Researcher: The target is BolA, a DNA-binding transcriptional regulator from Gammaproteobacteria, and the binder is a nanobody.

Target sequence: MVIQQSITEKLQAALSPQYLDVVNESHMHSVPANSETHFKLVIVTDAFNAKRKVARQQHVYQLLAEELAGPVHALAMHTYTPDEWQDRAAPAPDSPNCLGGSKKDQG

Starting design: QLQLVESGGGLVQAGGSMRLSCAASRNIDHYEMGWHRQAPGKQRELVAKIIMDLPLYADSVKGRFTISRDNTKNTVYLQMNSLKVEDTAVYYCAAISMHDFPEYWGQGTQVTVSS

Predicted structure:
């Protein structure tokens, strides 16, 4: 968990996120036990305001350059502002169980 | 299926330069592209990768090697300068999808640095 904690601390320090999830997905790949080589991130922060998705990704890659040049083989991320994160939840269906099902788009 | 073919390896004297190329069979825009190497008796190690437009290097090659990509030609390059005997290895091109992590590897090209 050394690498997971380093990623978490760097993102917390740089982005002050309202929500941060750092998931080690290495066990889903052919790597040694306890590897820290594949990560998926969910980052919700006001620091992404006025930034397009590509710019957010570039910034996160730069923040984690040491890890990506070393132990981290692959990194995937989902980036949101707090408003975007809330809007994701707010489009939750207006179809409660008594109205029958509706189609939902999940990213 | 993405196929990768390396070229440009060979024999070079220490202090010399060499350029490796990796041709991809299709578009590489959404892939992290990289070079890894494996010396005899050692584990494969990262040399350089390029994620979008951000190049990253292992400490052992910083300042000597440069990775670049030309997405219009589906090609990745590794310019190797100030080569050392310790750079002797088989060099592999790799592509990793930035979405779901399937990865593809080339066959490798030998680089031999003589003293």
């Amino acid at each position: 968990m050394v690498i997971q904690q380093s990623i978490t601390e760097k993102l917390q320090a740089a982005l002050s996120p309202q929500y941060l999830d750092v998931v080690n997905e290495s066990h889903m790949h052919s790597v040694p036990a306890n590897s820290e080589t594949h990560f998926k991130l969910v980052i919700v922060t006001d620091a992404f305001n006025a930034k397009r998705k590509v710019a957010r990704q570039q910034h996160v890659y730069q923040l984690l350059a040491e890890e990506l040049a070393g132990p981290v083989h692959a990194l995937a991320m989902h980036t949101y502002t707090p408003d975007e994160w809330q809007d994701r939840a707010a489009p939750a269906p207006d179809s409660p169980n008594c109205l029958g099902g509706s189609k939902k788009d999940q990213g | 299926q993405l196929q990768l073919v390396e070229s440009g390896g060979g024999l070079v004297q220490a202090g010399g330069s060499m350029r490796l190329s990796c041709a991809a069979s299709r578009n590489i825009d959404h892939y992290e592209m990289g070079w890894h190497r494996q010396a005899p008796g050692k584990q494969r190690e990262l040399v350089a990768k390029i994620i979008m437009d951000l190049p990253l290097y292992a400490d052992s090659v910083k300042g000597r090697f440069t990775i670049s990509r030309d997405n219009t030609k589906n090609t990745v390059y590794l310019q190797m300068n100030s080569l050392k005997v310790e750079d002797t290895a088989v060099y592999y091109c790799a592509a990793i999808s930035m979405h779901d992590f399937p990865e593809y590897w080339g066959q490798g090209t030998q680089v031999t640095v003589s003293s």

How does the starting design sit on the target?

Modeller: All the structures and binding outcomes here are computed, and none is measured. Numbering runs sequentially along each chain, not by an antibody scheme.

In the binder's CDR2, I51, M52, L54 and L56 lie against a helical stretch of the target running from V54 to A69, while binder K49 hydrogen-bonds to the backbone of target L68, V72 and H73. In CDR3, I96 and E103 meet target H73, and F101 rests among target H29, H38, F39, A74, L75 and A76.

Each round edits the reference, meaning the best design so far. Edits carry forward only when they produce a new reference.

Researcher: The first round is M52T/L56M, in CDR2. Binder M52 touches target V54, Q57, Q58 and Y61, and binder L56 touches target A65, L68 and A69. Should this be considered a gain-of-binding variant?

Modeller: No, it is predicted to lose a great deal of binding. It has no reliable pose, so its new contacts are unknown. Short, polar threonine may cover the helix poorly, or methionine may fit less well than leucine, but the two effects cannot be separated.

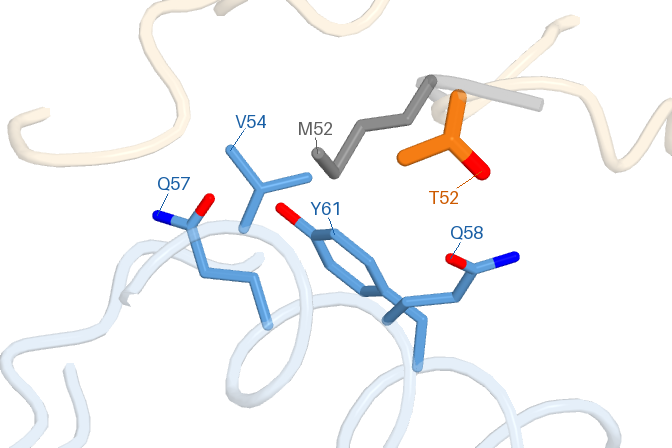
M52T beside target V54, Q57, Q58 and Y61, with the old side chain gray, the new one orange and target residues blue. Throughout, dashed lines are the polar contacts of just the one model drawn; the text goes by what most predictions agree on, which may be fewer bonds.

Researcher: Binder E32, in CDR1, only grazes target H73 and A74. Would E32Q be a stronger or a weaker candidate?

Modeller: Stronger, by the prediction, and it becomes the reference. Q32 hydrogen-bonds to the backbone of target H73. Glutamine keeps glutamate's reach but drops the charge and can donate a hydrogen bond, which probably suits this stretch of backbone.

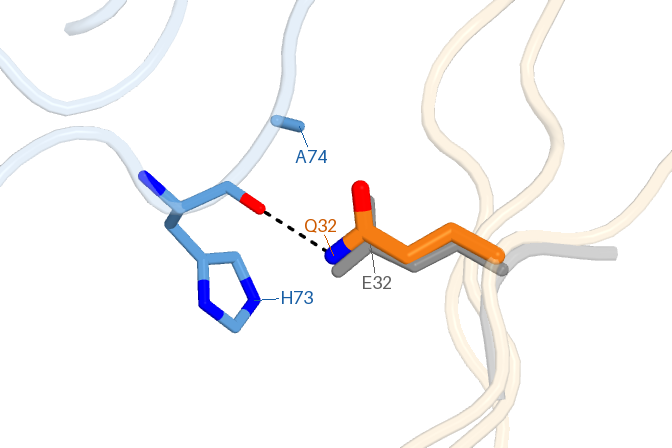
E32Q with target H73 and A74.

Researcher: Binder L54, in CDR2, lies against target Y61 and Q62. I'm worried L54G might wreck binding. Should I be?

Modeller: Yes, binding is predicted to worsen sharply, with no dependable pose. Glycine removes the side chain covering that part of the helix and may also loosen the binder's loop.

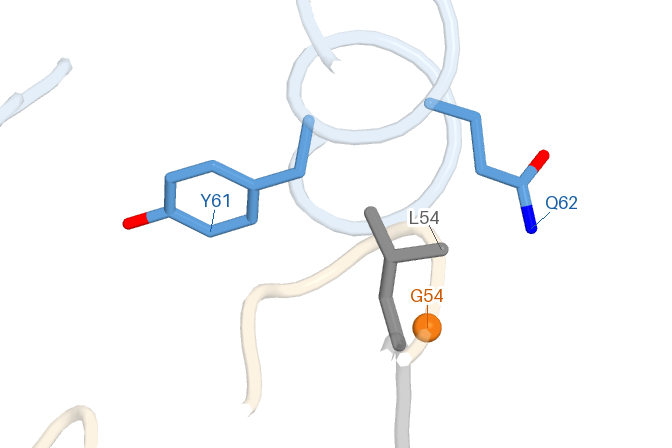
L54G laid onto the reference pose, with target Y61 and Q62.

Researcher: Binder E103, in CDR3, hydrogen-bonds to target H73. Characterise the effect of E103S.

Modeller: Very unfavourable: predicted binding suffers, and the binder's placement becomes uncertain. Serine is shorter and uncharged, so it probably cannot engage the histidine as the carboxylate does.

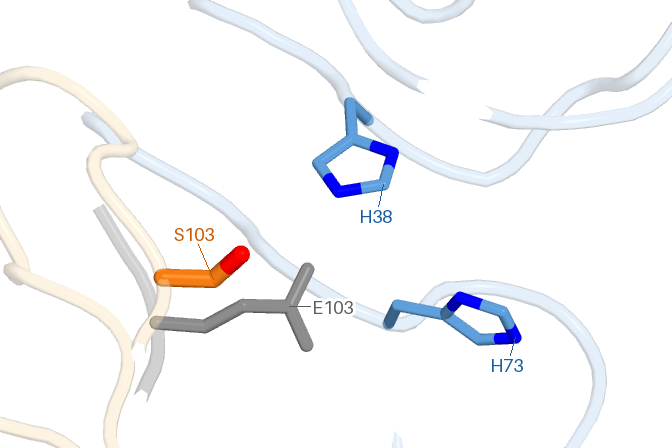
E103S with target H38 and H73.

Researcher: Binder I96 rests on target H73, the residue that binder E103 bonds to. Does I96L/E103Q count as a gain-of-binding variant?

Modeller: No, the computed loss is large, and no clear pose emerges. Glutamine preserves length, so the charge at binder position 103 may matter. However, leucine's different branching could also be responsible.

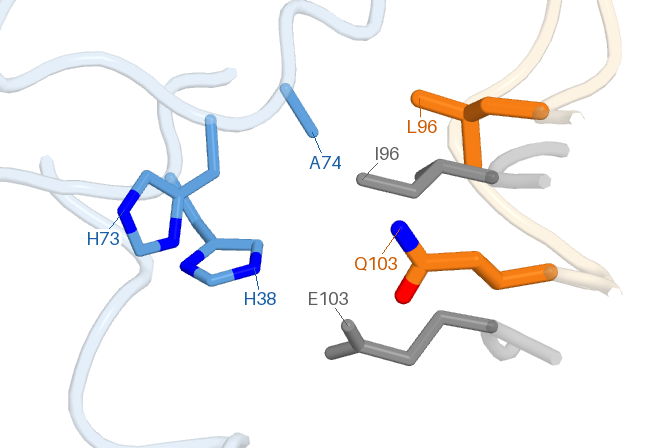
I96L/E103Q with target H38, H73 and A74.

Researcher: L54F puts a ring in place of the binder leucine that meets target Y61 and Q62. Is that a stronger or a weaker candidate?

Modeller: Much weaker, the prediction suggests, and it cannot be placed with confidence. Since glycine also fares badly, the site seems to need a particular size and shape as well as a hydrophobic surface.

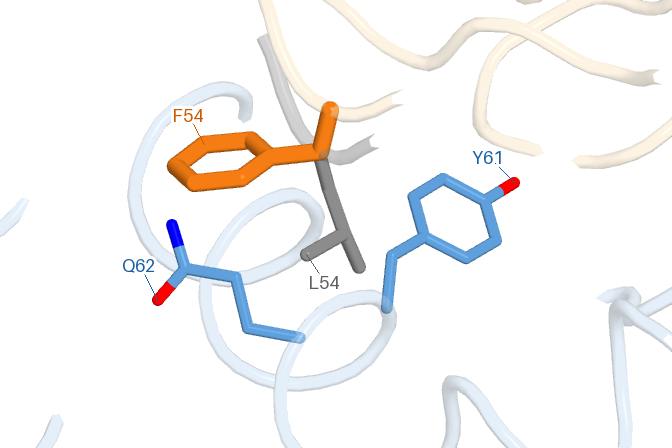
L54F with target Y61 and Q62.

Researcher: Binder Q32 bonds to the backbone of target H73, and binder H99, in CDR3, brushes target K40 and A76. Should I worry about Q32I/H99S?

Modeller: Yes, binding is expected to fall steeply, and the pose is unresolved. Isoleucine's side chain cannot make glutamine's hydrogen bond, a plausible cause, though replacing the binder's histidine may contribute.

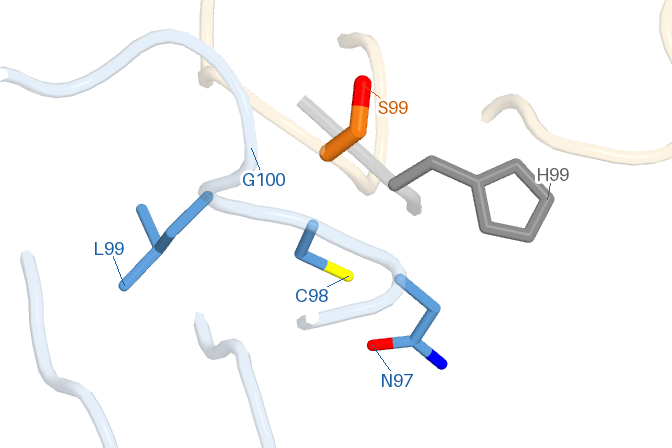
H99S with target N97, C98, L99 and G100.

Researcher: In CDR2, I51 contacts target Y61 and L68, while P55 has no consistent target contact. How would you characterise I51V/P55T?

Modeller: Neutral: predicted binding is about the same, so the reference stays. V51 keeps target Y61 but loses L68, and T55 has no lasting contact either.

Elsewhere, binder Q32 moves its backbone bond from target H73 to L75 and leans on target Y61. Binder L54 trades target Q62 for A65, and binder L46 loses its contact with target A69. The new contacts may offset the lost ones.

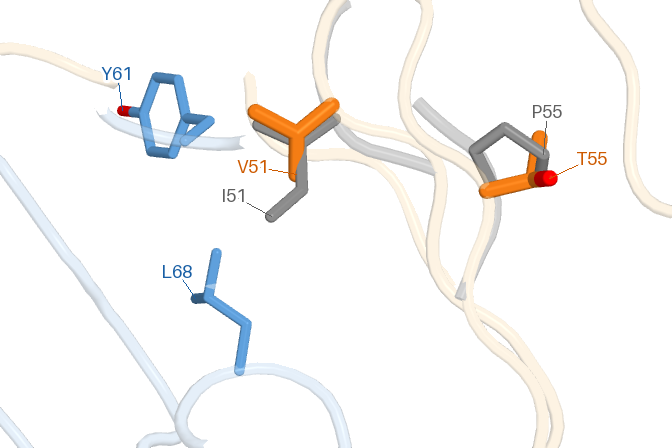
I51V/P55T with target Y61 and L68.

Researcher: E103T replaces the binder glutamate bonded to target H73. Should it be considered a gain in binding?

Modeller: No, modelled binding drops heavily, leaving no trustworthy pose. Threonine, serine and glutamine can all form hydrogen bonds, yet all lack the carboxylate, which may be what this histidine needs.

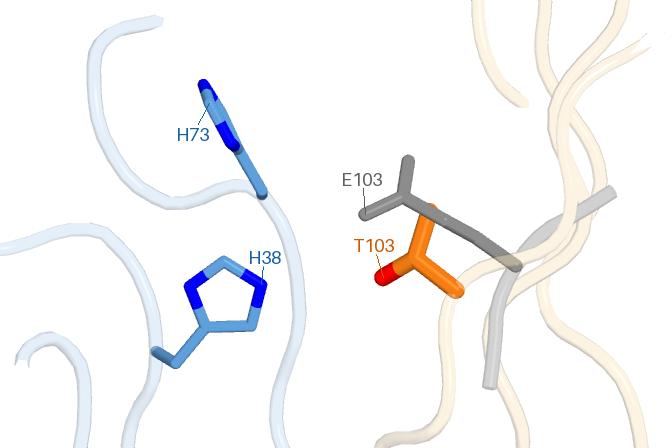
E103T with target H38 and H73.

Researcher: Would L54T, replacing the binder leucine against target Y61 and Q62, make a stronger or a weaker candidate?

Modeller: Far weaker in the prediction, with no settled placement. Threonine is smaller, more polar and branched nearer the backbone, so it probably cannot cover the tyrosine as leucine does.

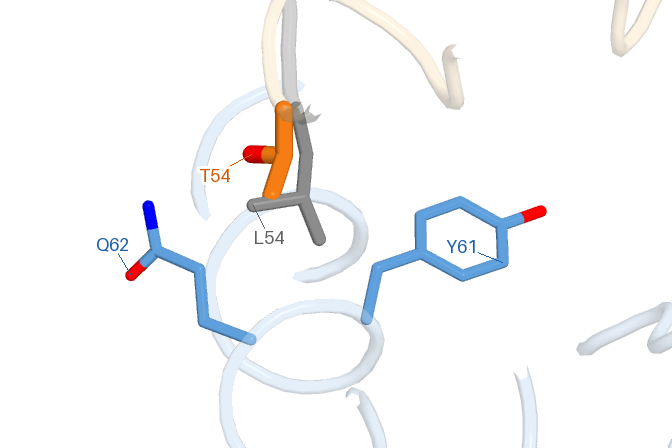
L54T laid onto the reference pose, with target Y61 and Q62.

Researcher: Binder M52 lies on target V54, Q57, Q58 and Y61, and binder M98, in CDR3, lightly touches target Y61, L75 and A76. Should I fear for binding with M52L/M98L?

Modeller: No, it is predicted to enhance binding, and both edits enter the reference. L52 keeps target Q57, Q58 and Y61 but gives up V54. L98 retains its light contacts and adds a faint one with target M77, while binder I96 gains target A74.

Leucine is hydrophobic like methionine but less flexible, so it may cost less to hold in place. Neither edit can take the credit alone.

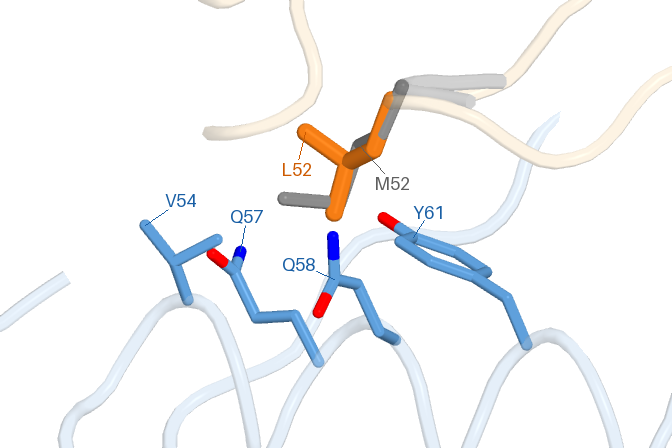
M52L with target V54, Q57, Q58 and Y61.

Researcher: Binder Q32 bonds to the backbone of target H73, and binder L98 skims target Y61, L75, A76 and M77. Characterise Q32Y/L98M.

Modeller: Strongly unfavourable: computed binding suffers. Y32 presses against target Y61, A74 and L75 and bonds to the backbone of L75 instead of H73. M98 skims the same residues as leucine.

These contacts don't explain so large a loss. The ring may crowd the site, or restoring methionine may cost something, but extra contacts clearly do not guarantee a better prediction.

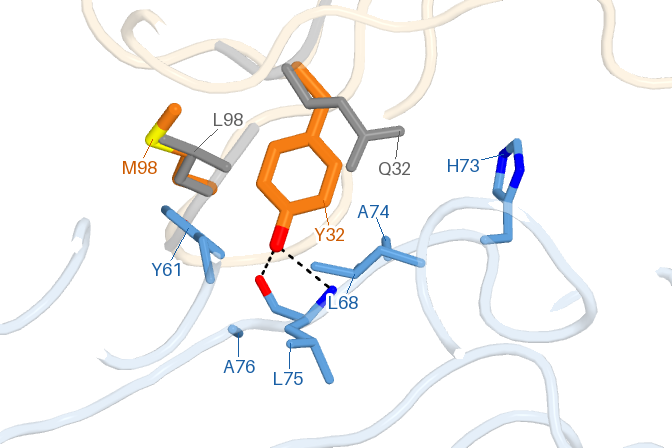
Q32Y/L98M with target Y61, L68, H73, A74, L75 and A76.

Researcher: Q32N shortens the binder side chain that bonds to the backbone of target H73. Is it a gain-of-binding variant?

Modeller: No, it shows a large predicted loss and has no reliable pose. Asparagine offers the same amide on a chain one carbon shorter, which suggests that reach matters alongside chemistry.

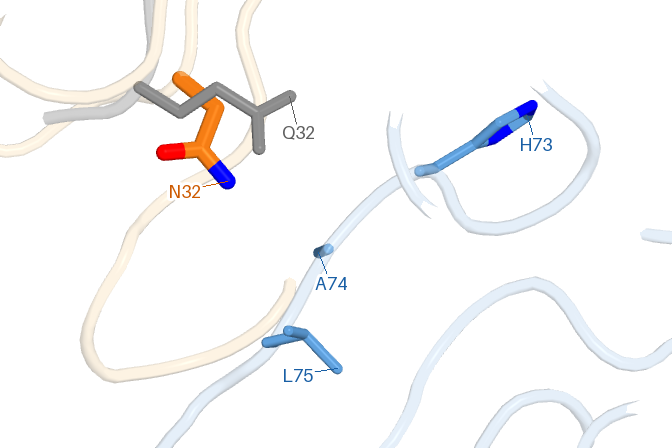
Q32N with target H73, A74 and L75.

Researcher: L54Y returns to the binder leucine on target Y61 and Q62. Stronger or weaker?

Modeller: Much weaker, as modelled, and its position on the target is uncertain. Tyrosine echoes phenylalanine. Rings seem too bulky or the wrong shape here, while glycine and threonine probably supply too little nonpolar surface.

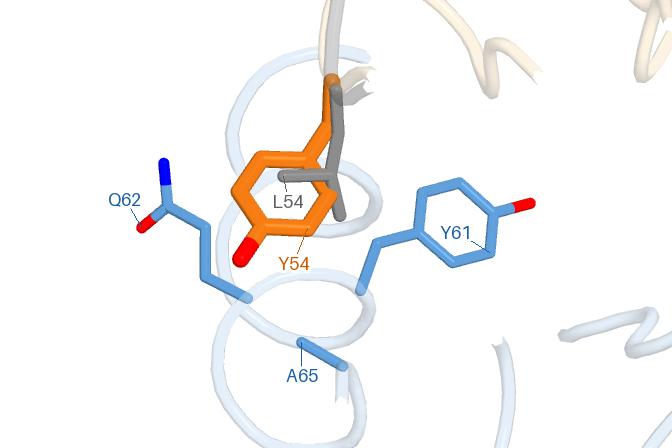
L54Y with target Y61, Q62 and A65.

Researcher: Binder I51 sits against target Y61 and L68. I'm concerned I51Q might spoil binding. Should I be?

Modeller: Yes, binding is predicted to be far worse, with no convincing pose. A polar amide probably suits this hydrophobic patch poorly, whereas the tolerated variant with valine keeps the position nonpolar.

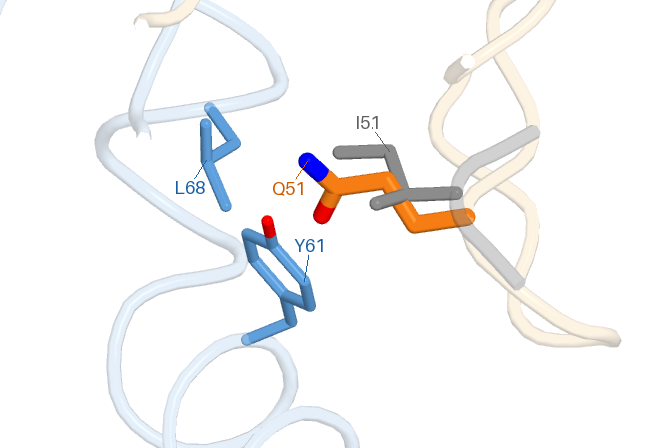
I51Q laid onto the reference pose, with target Y61 and L68.

Researcher: Binder P102, in CDR3, makes no persistent contact with the target. What is the effect of P102A?

Modeller: Favourable: predicted binding improves, and this becomes the reference. A102 has no regular target contact either, but its neighbour F101 gains one with target K40. Removing proline's backbone constraint may let the loop settle more closely against the target's strands.

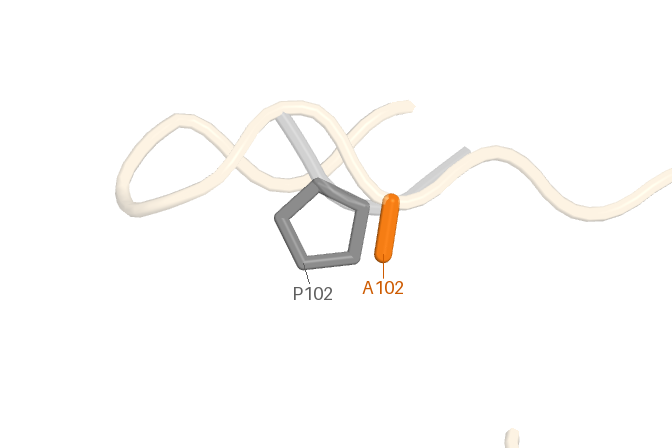
P102A, with no target residue near enough to be drawn.

Researcher: Which design is best overall?

Modeller: The one carrying E32Q/M52L/M98L/P102A. It is predicted to bind far better than the start, with a confidently modelled interface that also includes a backbone hydrogen bond between binder H99 and target K40.

Final design: QLQLVESGGGLVQAGGSMRLSCAASRNIDHYQMGWHRQAPGKQRELVAKIILDLPLYADSVKGRFTISRDNTKNTVYLQMNSLKVEDTAVYYCAAISLHDFAEYWGQGTQVTVSS

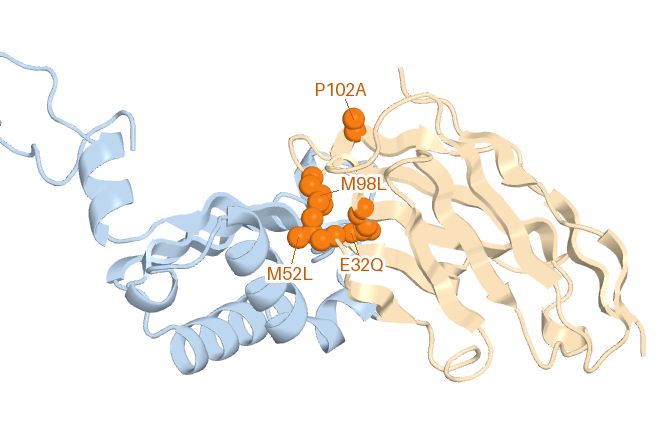
The whole final complex, with the target pale blue, the binder pale orange and side chains that differ from the start as orange spheres.

Researcher: What does this target want from a binder?

Modeller: Along the target helix around Y61, the predictions favour medium-sized aliphatic side chains: binder I51, L52, L54 and L56. Valine at 51 is tolerated alongside P55T, and leucine at 52 helps as part of a pair with L98.

Around target H73, they favour well-placed polar partners. Binder K49 and Q32 bond to the target backbone, and E103 bonds to the histidine, with I96 packed alongside. On the target's strands, they favour the aromatic binder F101, with alanine rather than proline next to it. The case for K49 and F101 rests on contacts alone, since neither is edited.

In the binder, the predictions argue against glycine, threonine or aromatic rings at 54, a polar amide at 51, an acid or a shorter amide at 32, and giving up glutamate at 103. Isoleucine and tyrosine at 32 also look risky, though each appears only with a second edit.